Biochemist: The target is a Peptococcus protein of the HicB family, a predicted nuclease of the RNase H fold, and the binder is a nanobody.

Target sequence: MKTTYPIIIHPQGKEGYHFVEIPDLDGCTQGKNLNECLEMAADYINLCILDYEERNKPAPKPSPIANIHIDEGNIVILVPIDTILYRQEIAPSRSKKP

Starting nanobody: QVKLEESGGGLVQAGGSLRLSCAASGSIDRYLRMGWFRQAPGKEREFVADIGIPGGRTYYADSVKGRFTIYRDNYKNTVYLQMNSLKPEDTAVYYCNAFRLLTGQDYWGQGTQVTVSS

In silico complex, binder last:
């Protein structure tokens, strides 16, 4: 399915790993820069939603940005995901190369 | 190709505790969900508990919620089921299960007998 979840990035400057929260999924990850934070967050969210889909259960609904509480210096970003594309991207390779 | 080896089953009196272990080997990756099912004589195999991915959220059958605790040691590729306050109706063969999210393939252990006497 296609959906969008808010994440909270805790910057650590350019020399540290940034901490990433995914509040609606009780998740966290990290990245060395913004691009990696977004990539790692999208991967976490896709896999989490995939697990709900395989259970035939609805995933937690994304919170509106207005309901996200952040400390000074933190960043809220919306991360779009698509579990149909994710399944295609990580599907096992064929036993023979096409 | 995932191999599952269960241990920790046995005979225990009602109100007692047991801990089951399941060691996984083979093609282990982050898409492999692990958990426990059980089958009592003359009944269908039923879900007991599993650990969701990512993040390790735990899921329980209503009949065991509050009495059983599932947890994982990722360093050992081992999942545990702590069973407390055991009842005679918990008597069953307990099966470790691994489910690969992407392919939908299930892997099963041989099972371990748990017998709860009154």
């Amino acid at each position: 399915m296609k959906t969008t979840y808010p994440i909270i990035i805790h910057p650590q400057g350019k020399e540290g790993y940034h901490f990433v929260e995914i509040p609606d999924l009780d998740g966290c990850t990290q990245g060395k820069n913004l691009n990696e934070c977004l990539e790692m967050a999208a991967d976490y969210i896709n896999l989490c939603i995939l697990d709900y889909e395989e259970r035939n259960k609805p995933a937690p609904k994304p919170s509106p940005i207005a309901n996200i509480h952040i400390d000074e210096g933190n960043i809220v970003i919306l991360v779009p995901i698509d579990t149909i594309l994710y399944r295609q991207e990580i599907a096992p390779s064929r036993s023979k190369k096409p | 190709q995932v191999k599952l080896e269960e241990s920790g089953g046995g005979l225990v009196q009602a109100g007692g505790s047991l801990r089951l272990s399941c060691a996984a080997s083979g093609s282990i990756d982050r898409y492999l969900r692990m958990g426990w099912f059980r089958q009592a004589p003359g009944k269908e195999r039923e879900f007991v508990a599993d650990i969701g991915i990512p993040g390790g959220r735990t899921y329980y059958a209503d009949s065991v919620k509050g009495r059983f605790t599932i947890y994982r040691d990722n360093y050992k590729n081992t999942v545990y089921l702590q069973m407390n306050s055991l009842k005679p109706e918990d008597t069953a063969v307990y099966y470790c299960n691994a489910f690969r999210l992407l392919t939908g393939q299930d892997y099963w252990g041989q099972g371990t007998q748990v017998t709860v006497s009154s």

Where do they meet?

Structural biologist: Mostly along the target's helical stretch from D43 to R55, which mixes hydrophobic and charged side chains, with L25, D26 and the region around I90 nearby. All structures and binding outcomes here are computed rather than measured. Numbering is sequential along each chain and follows no antibody scheme.

Biochemist: What does Y31->V do in the nanobody's CDR1?

Structural biologist: Predicted affinity falls sharply. Y31 rests against target L47 and I90, while the valine variant has no reliable placement. A short, branched side chain probably cannot span those residues as the ring does.

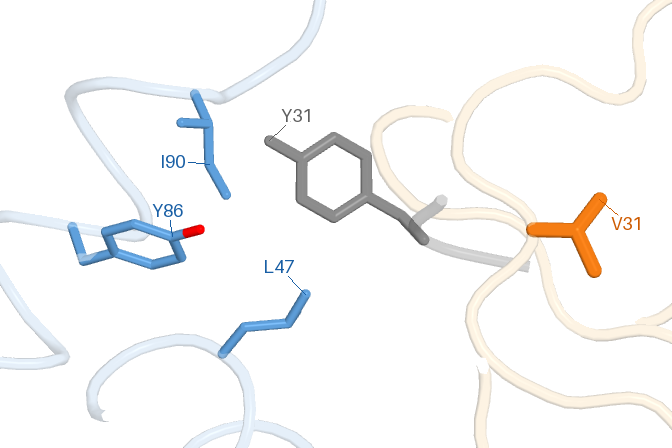
Y31->V laid onto the earlier pose, with the old side chain gray, the new one orange, and target L47, Y86 and I90 blue. Each close-up shows one of several predicted models, with close polar atoms joined by dashes; a bond that most other predictions lack is treated as absent in the text.

Biochemist: And D50->W, in CDR2?

Structural biologist: It is computed to be highly unfavorable. D50 forms a salt bridge with target R55. Tryptophan removes the charge and adds bulk, and either could matter, but the resulting complex is too uncertain to interpret.

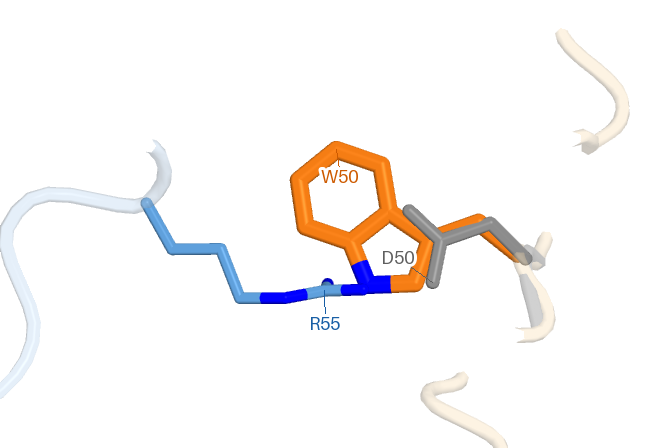
D50->W laid onto the earlier pose, beside target R55.

Biochemist: How about L101->V in CDR3?

Structural biologist: Computed binding goes down steeply. L101 lies against target L50, D51 and E54. The variant's contacts are uncertain, but valine is also hydrophobic, so its shorter reach or different branching is the likely problem.

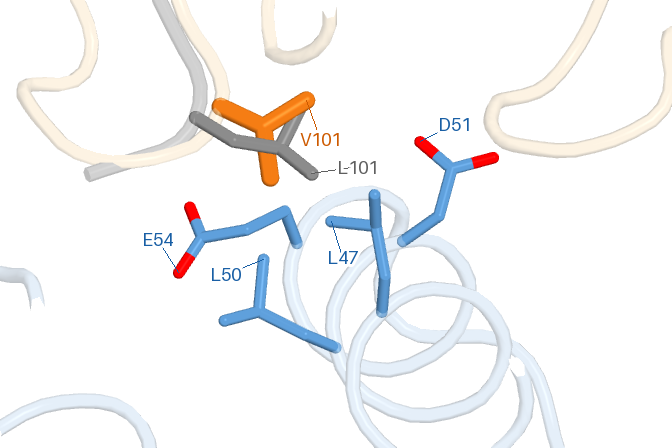
L101->V with target L47, L50, D51 and E54.

Biochemist: What happens with R33->W in CDR1?

Structural biologist: It is predicted to weaken binding greatly. R33 makes a salt bridge to target D51, hydrogen bonds to its backbone, and leans on target R55 despite their like charges. No dependable pose emerges with tryptophan. I infer that pairing with D51 outweighs any repulsion from R55.

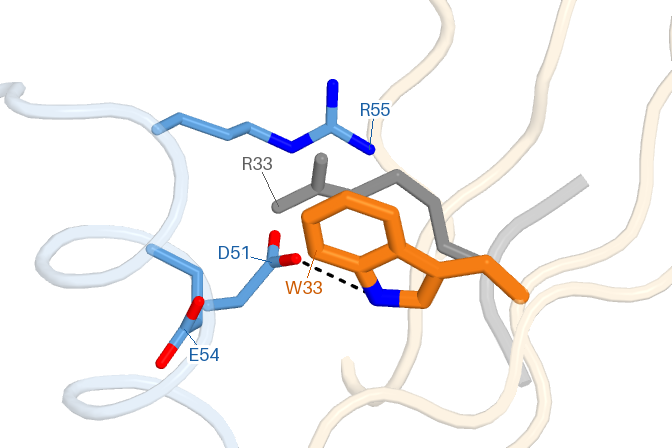
R33->W with target D51, E54 and R55.

Biochemist: What about I53->T/L101->V?

Structural biologist: That variant is far inferior by the score. In the starting CDR2, I53 hydrogen bonds through its backbone to target D51. Threonine could do so too, but the model cannot place this variant reliably. Since L101->V alone causes a large drop, we learn little about threonine.

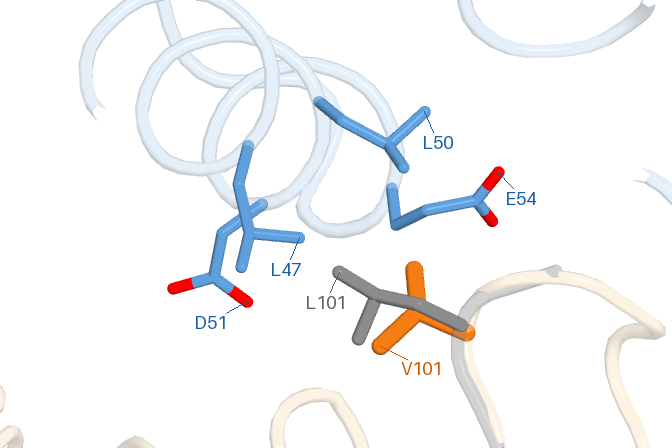
L101->V from this pair, laid onto the earlier pose near target L47, L50, D51 and E54.

Biochemist: How does D50->G fare?

Structural biologist: Predicted affinity falls a long way. Glycine offers nothing to pair with target R55, and the binding geometry becomes uncertain. With both tiny and bulky replacements faring badly, the lost salt bridge is a plausible common cause.

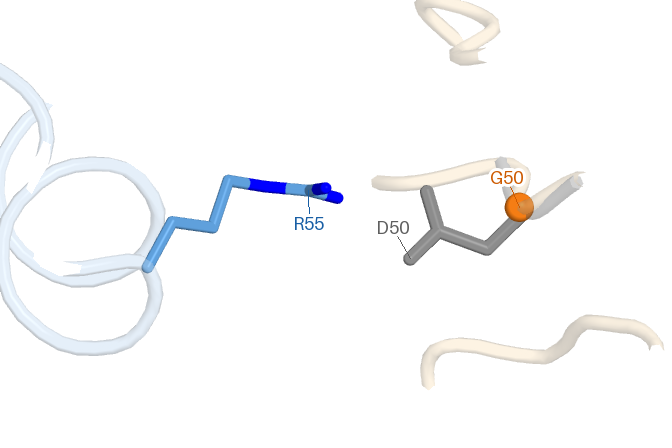
D50->G laid onto the earlier pose, beside target R55.

Biochemist: And R33->G/R57->N?

Structural biologist: Computed binding goes down, plainly though less drastically. The original R57, in CDR2, forms a salt bridge with target D26 and hydrogen bonds to target Y52 and the L25 backbone. Removing both arginines presumably costs their pairings with target D51 and D26. Without a trustworthy pose, I cannot divide the blame or explain the smaller drop.

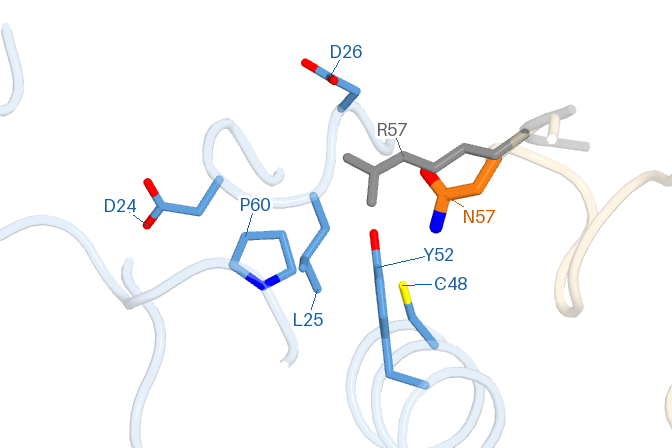
R57->N with target L25, D26, Y52 and their neighbors.

Biochemist: What comes of P54->L/Y59->F, both in CDR2?

Structural biologist: The pair is computed to be very unfavorable. P54 nestles against target Y44, L47 and C48, and Y59 lies along target R55. The new contacts are unresolved. Proline's compact ring may suit that patch and shape the loop, but this variant does not separate the mutations.

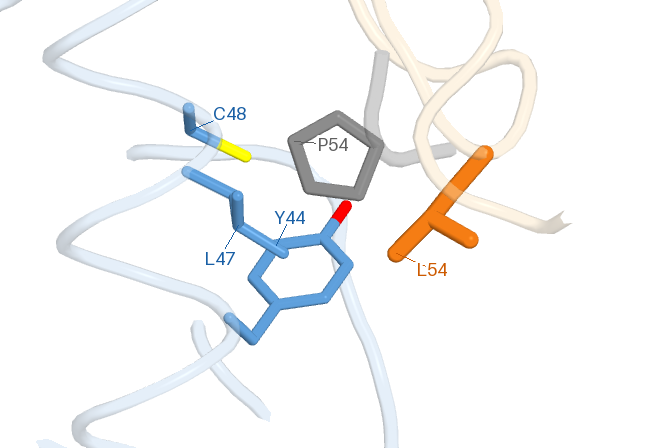
P54->L with target Y44, L47 and C48.

Biochemist: What about Y31->R/Y59->L?

Structural biologist: It is predicted to weaken binding severely. The rings that meet target L47, I90 and R55 are gone, and no convincing pose remains. Arginine's charge may sit poorly by hydrophobic L47 and I90, although leucine could contribute to the loss.

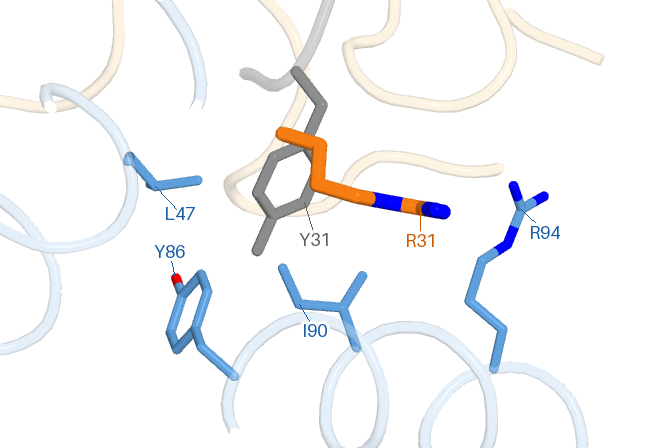
Y31->R with target L47, Y86, I90 and R94.

Biochemist: And R33->L/R57->K?

Structural biologist: By the score, it is much inferior. Leucine cannot reproduce R33's salt bridge to target D51. Lysine retains a charge for target D26 but lacks arginine's broad hydrogen-bonding head. Either may matter, as the model gives no clear arrangement.

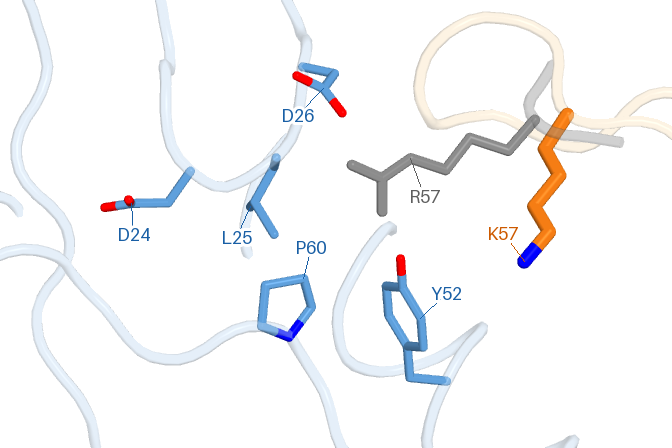
R57->K with target D24, L25, D26, Y52 and P60.

Biochemist: How does P54->A/R57->N compare?

Structural biologist: Computed binding goes far down, so the starting sequence is still the best design so far. Alanine offers less surface to target Y44, L47 and C48, and asparagine has no charge for target D26. Those are inferences from the old contacts, because the variant's placement is doubtful.

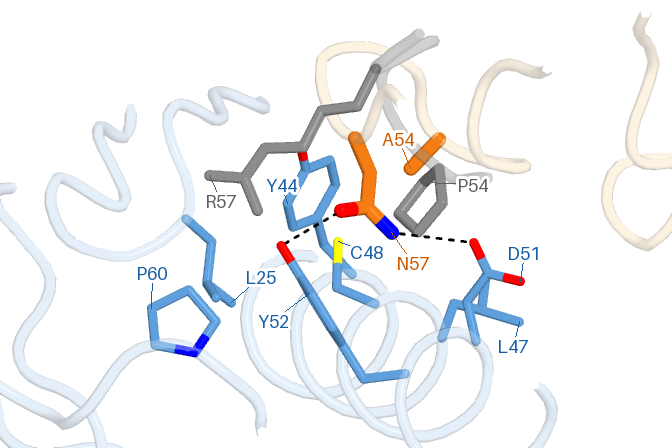
P54->A/R57->N with target L25, Y44, L47, C48 and Y52.

Biochemist: What does G55->N do in CDR2?

Structural biologist: Predicted affinity rises. Glycine only grazes target Y44, whereas asparagine hydrogen bonds to the backbone of target L25. Elsewhere, binder I53 gains packing against target D51, while binder F99 loses contact with target E54. The amide probably helps by reaching a polar partner that glycine cannot. This becomes the best design so far, and N55 carries forward.

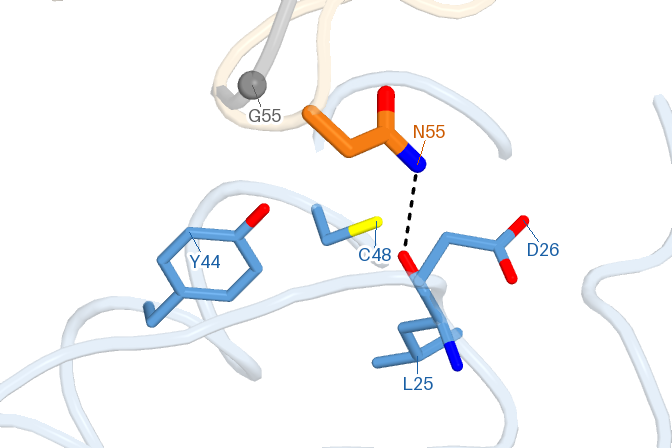
G55->N with target L25, D26, Y44 and C48.

Biochemist: On that background, what about D50->E?

Structural biologist: It is computed to be strongly unfavorable. Glutamate keeps the charge that pairs with target R55, yet no credible complex results. Charge alone therefore seems insufficient, and aspartate's length probably matters too. D50 stays.

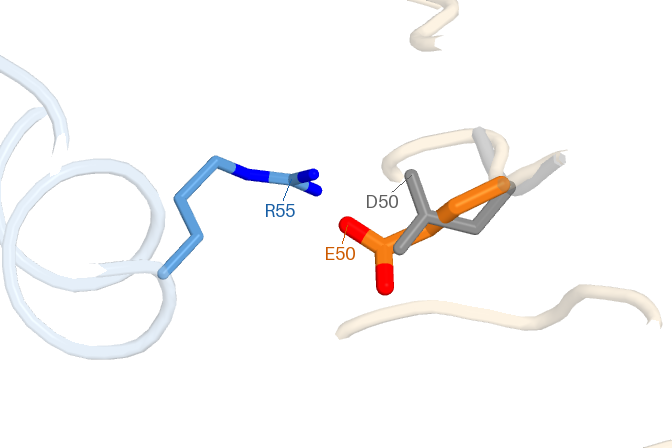
D50->E laid onto the earlier pose, beside target R55.

Biochemist: And Y59->E/T103->W?

Structural biologist: Predicted affinity falls substantially. Position 59 trades packing on target R55 for a salt bridge with target K57. In CDR3, W103 rests on target P92, which threonine only brushes, and L102 gains contact with target R87. However, binder R33 loses its hydrogen bond to the target's D51 backbone. The losses may outweigh the additions, though neither mutation is isolated. Neither is kept.

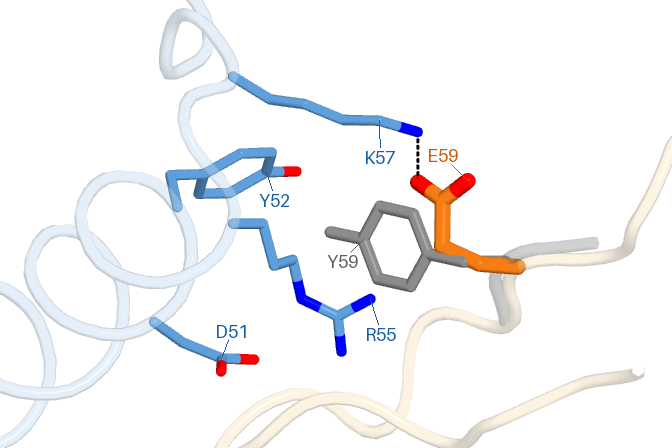
Y59->E with target D51, Y52, R55 and K57.

Biochemist: What happens with Y59->F/L102->N?

Structural biologist: This variant is superior by the score and becomes the best design so far. F59 keeps the contact with target R55 and also meets target Y52. N102 still lies against target I90, as leucine does, and adds a hydrogen bond to its backbone. Binder I53 gains contact with target L47, and binder F99 replaces L101 against target E54. Both mutations carry forward and share the credit. F59's acceptability here suggests that P54->L is the likelier culprit in P54->L/Y59->F.

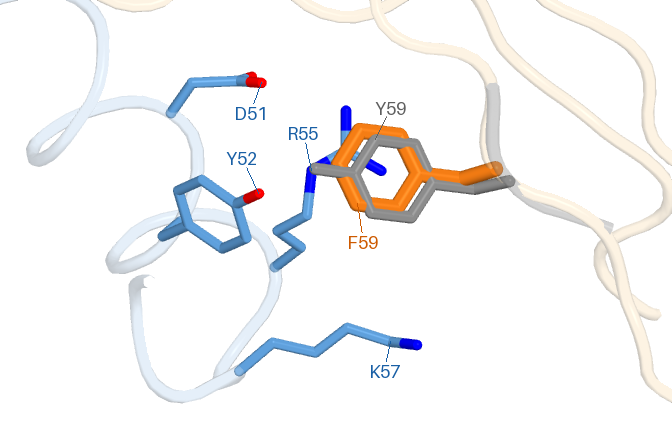
Y59->F with target D51, Y52, R55 and K57.

Biochemist: From there, what does N55->A/F59->L do?

Structural biologist: It is predicted to weaken binding considerably. In the best design so far, N55 hydrogen bonds to the target's L25 backbone and to Y44, and also packs against that tyrosine. Alanine hardly reaches either. L59 keeps target R55 but exchanges target Y52 for K57, while binder L101 regains target E54. Losing the amide, the ring or both probably explains the drop, and the pair is discarded.

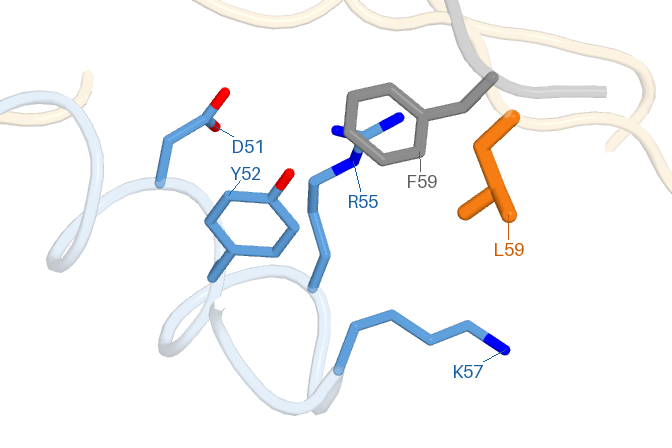
F59->L with target D51, Y52, R55 and K57.

Biochemist: Which design is best overall?

Structural biologist: The one carrying G55->N/Y59->F/L102->N. Its computed binding is far above that of the start, and its interface is predicted with confidence.

Final sequence: QVKLEESGGGLVQAGGSLRLSCAASGSIDRYLRMGWFRQAPGKEREFVADIGIPNGRTFYADSVKGRFTIYRDNYKNTVYLQMNSLKPEDTAVYYCNAFRLNTGQDYWGQGTQVTVSS

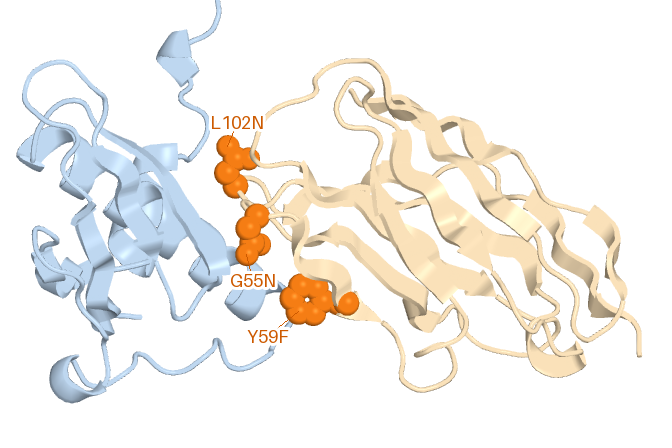
The whole final complex, with the target pale blue, the binder pale orange, and the side chains from G55->N/Y59->F/L102->N as orange spheres.

Biochemist: So what does this target want from a binder?

Structural biologist: The predictions favor closely fitted charge pairs along the helix: binder R33 with target D51, and binder D50 with target R55. Binder R30 also pairs with target D43, though no variant tests it. Around these, they favor shaped packing, with binder Y31 across target L47 and I90, compact P54 against target Y44, L47 and C48, leucine at 101 against target L50 and D51, and an aromatic ring at 59 by target Y52 and R55.

They also favor asparagines at binder positions 55 and 102, which reach the target backbone at L25 and I90. Binder R57 retains only its hydrogen bond to target Y52 in the final model, and the evidence for positions 54, 57, 59 and 102 comes entirely from paired mutations.

The predictions argue against shrinking binder Y31 or L101 to valine, removing R33's charge, or replacing D50, even with glutamate. They favor adding hydrogen bonds to the target backbone while leaving those central contacts intact.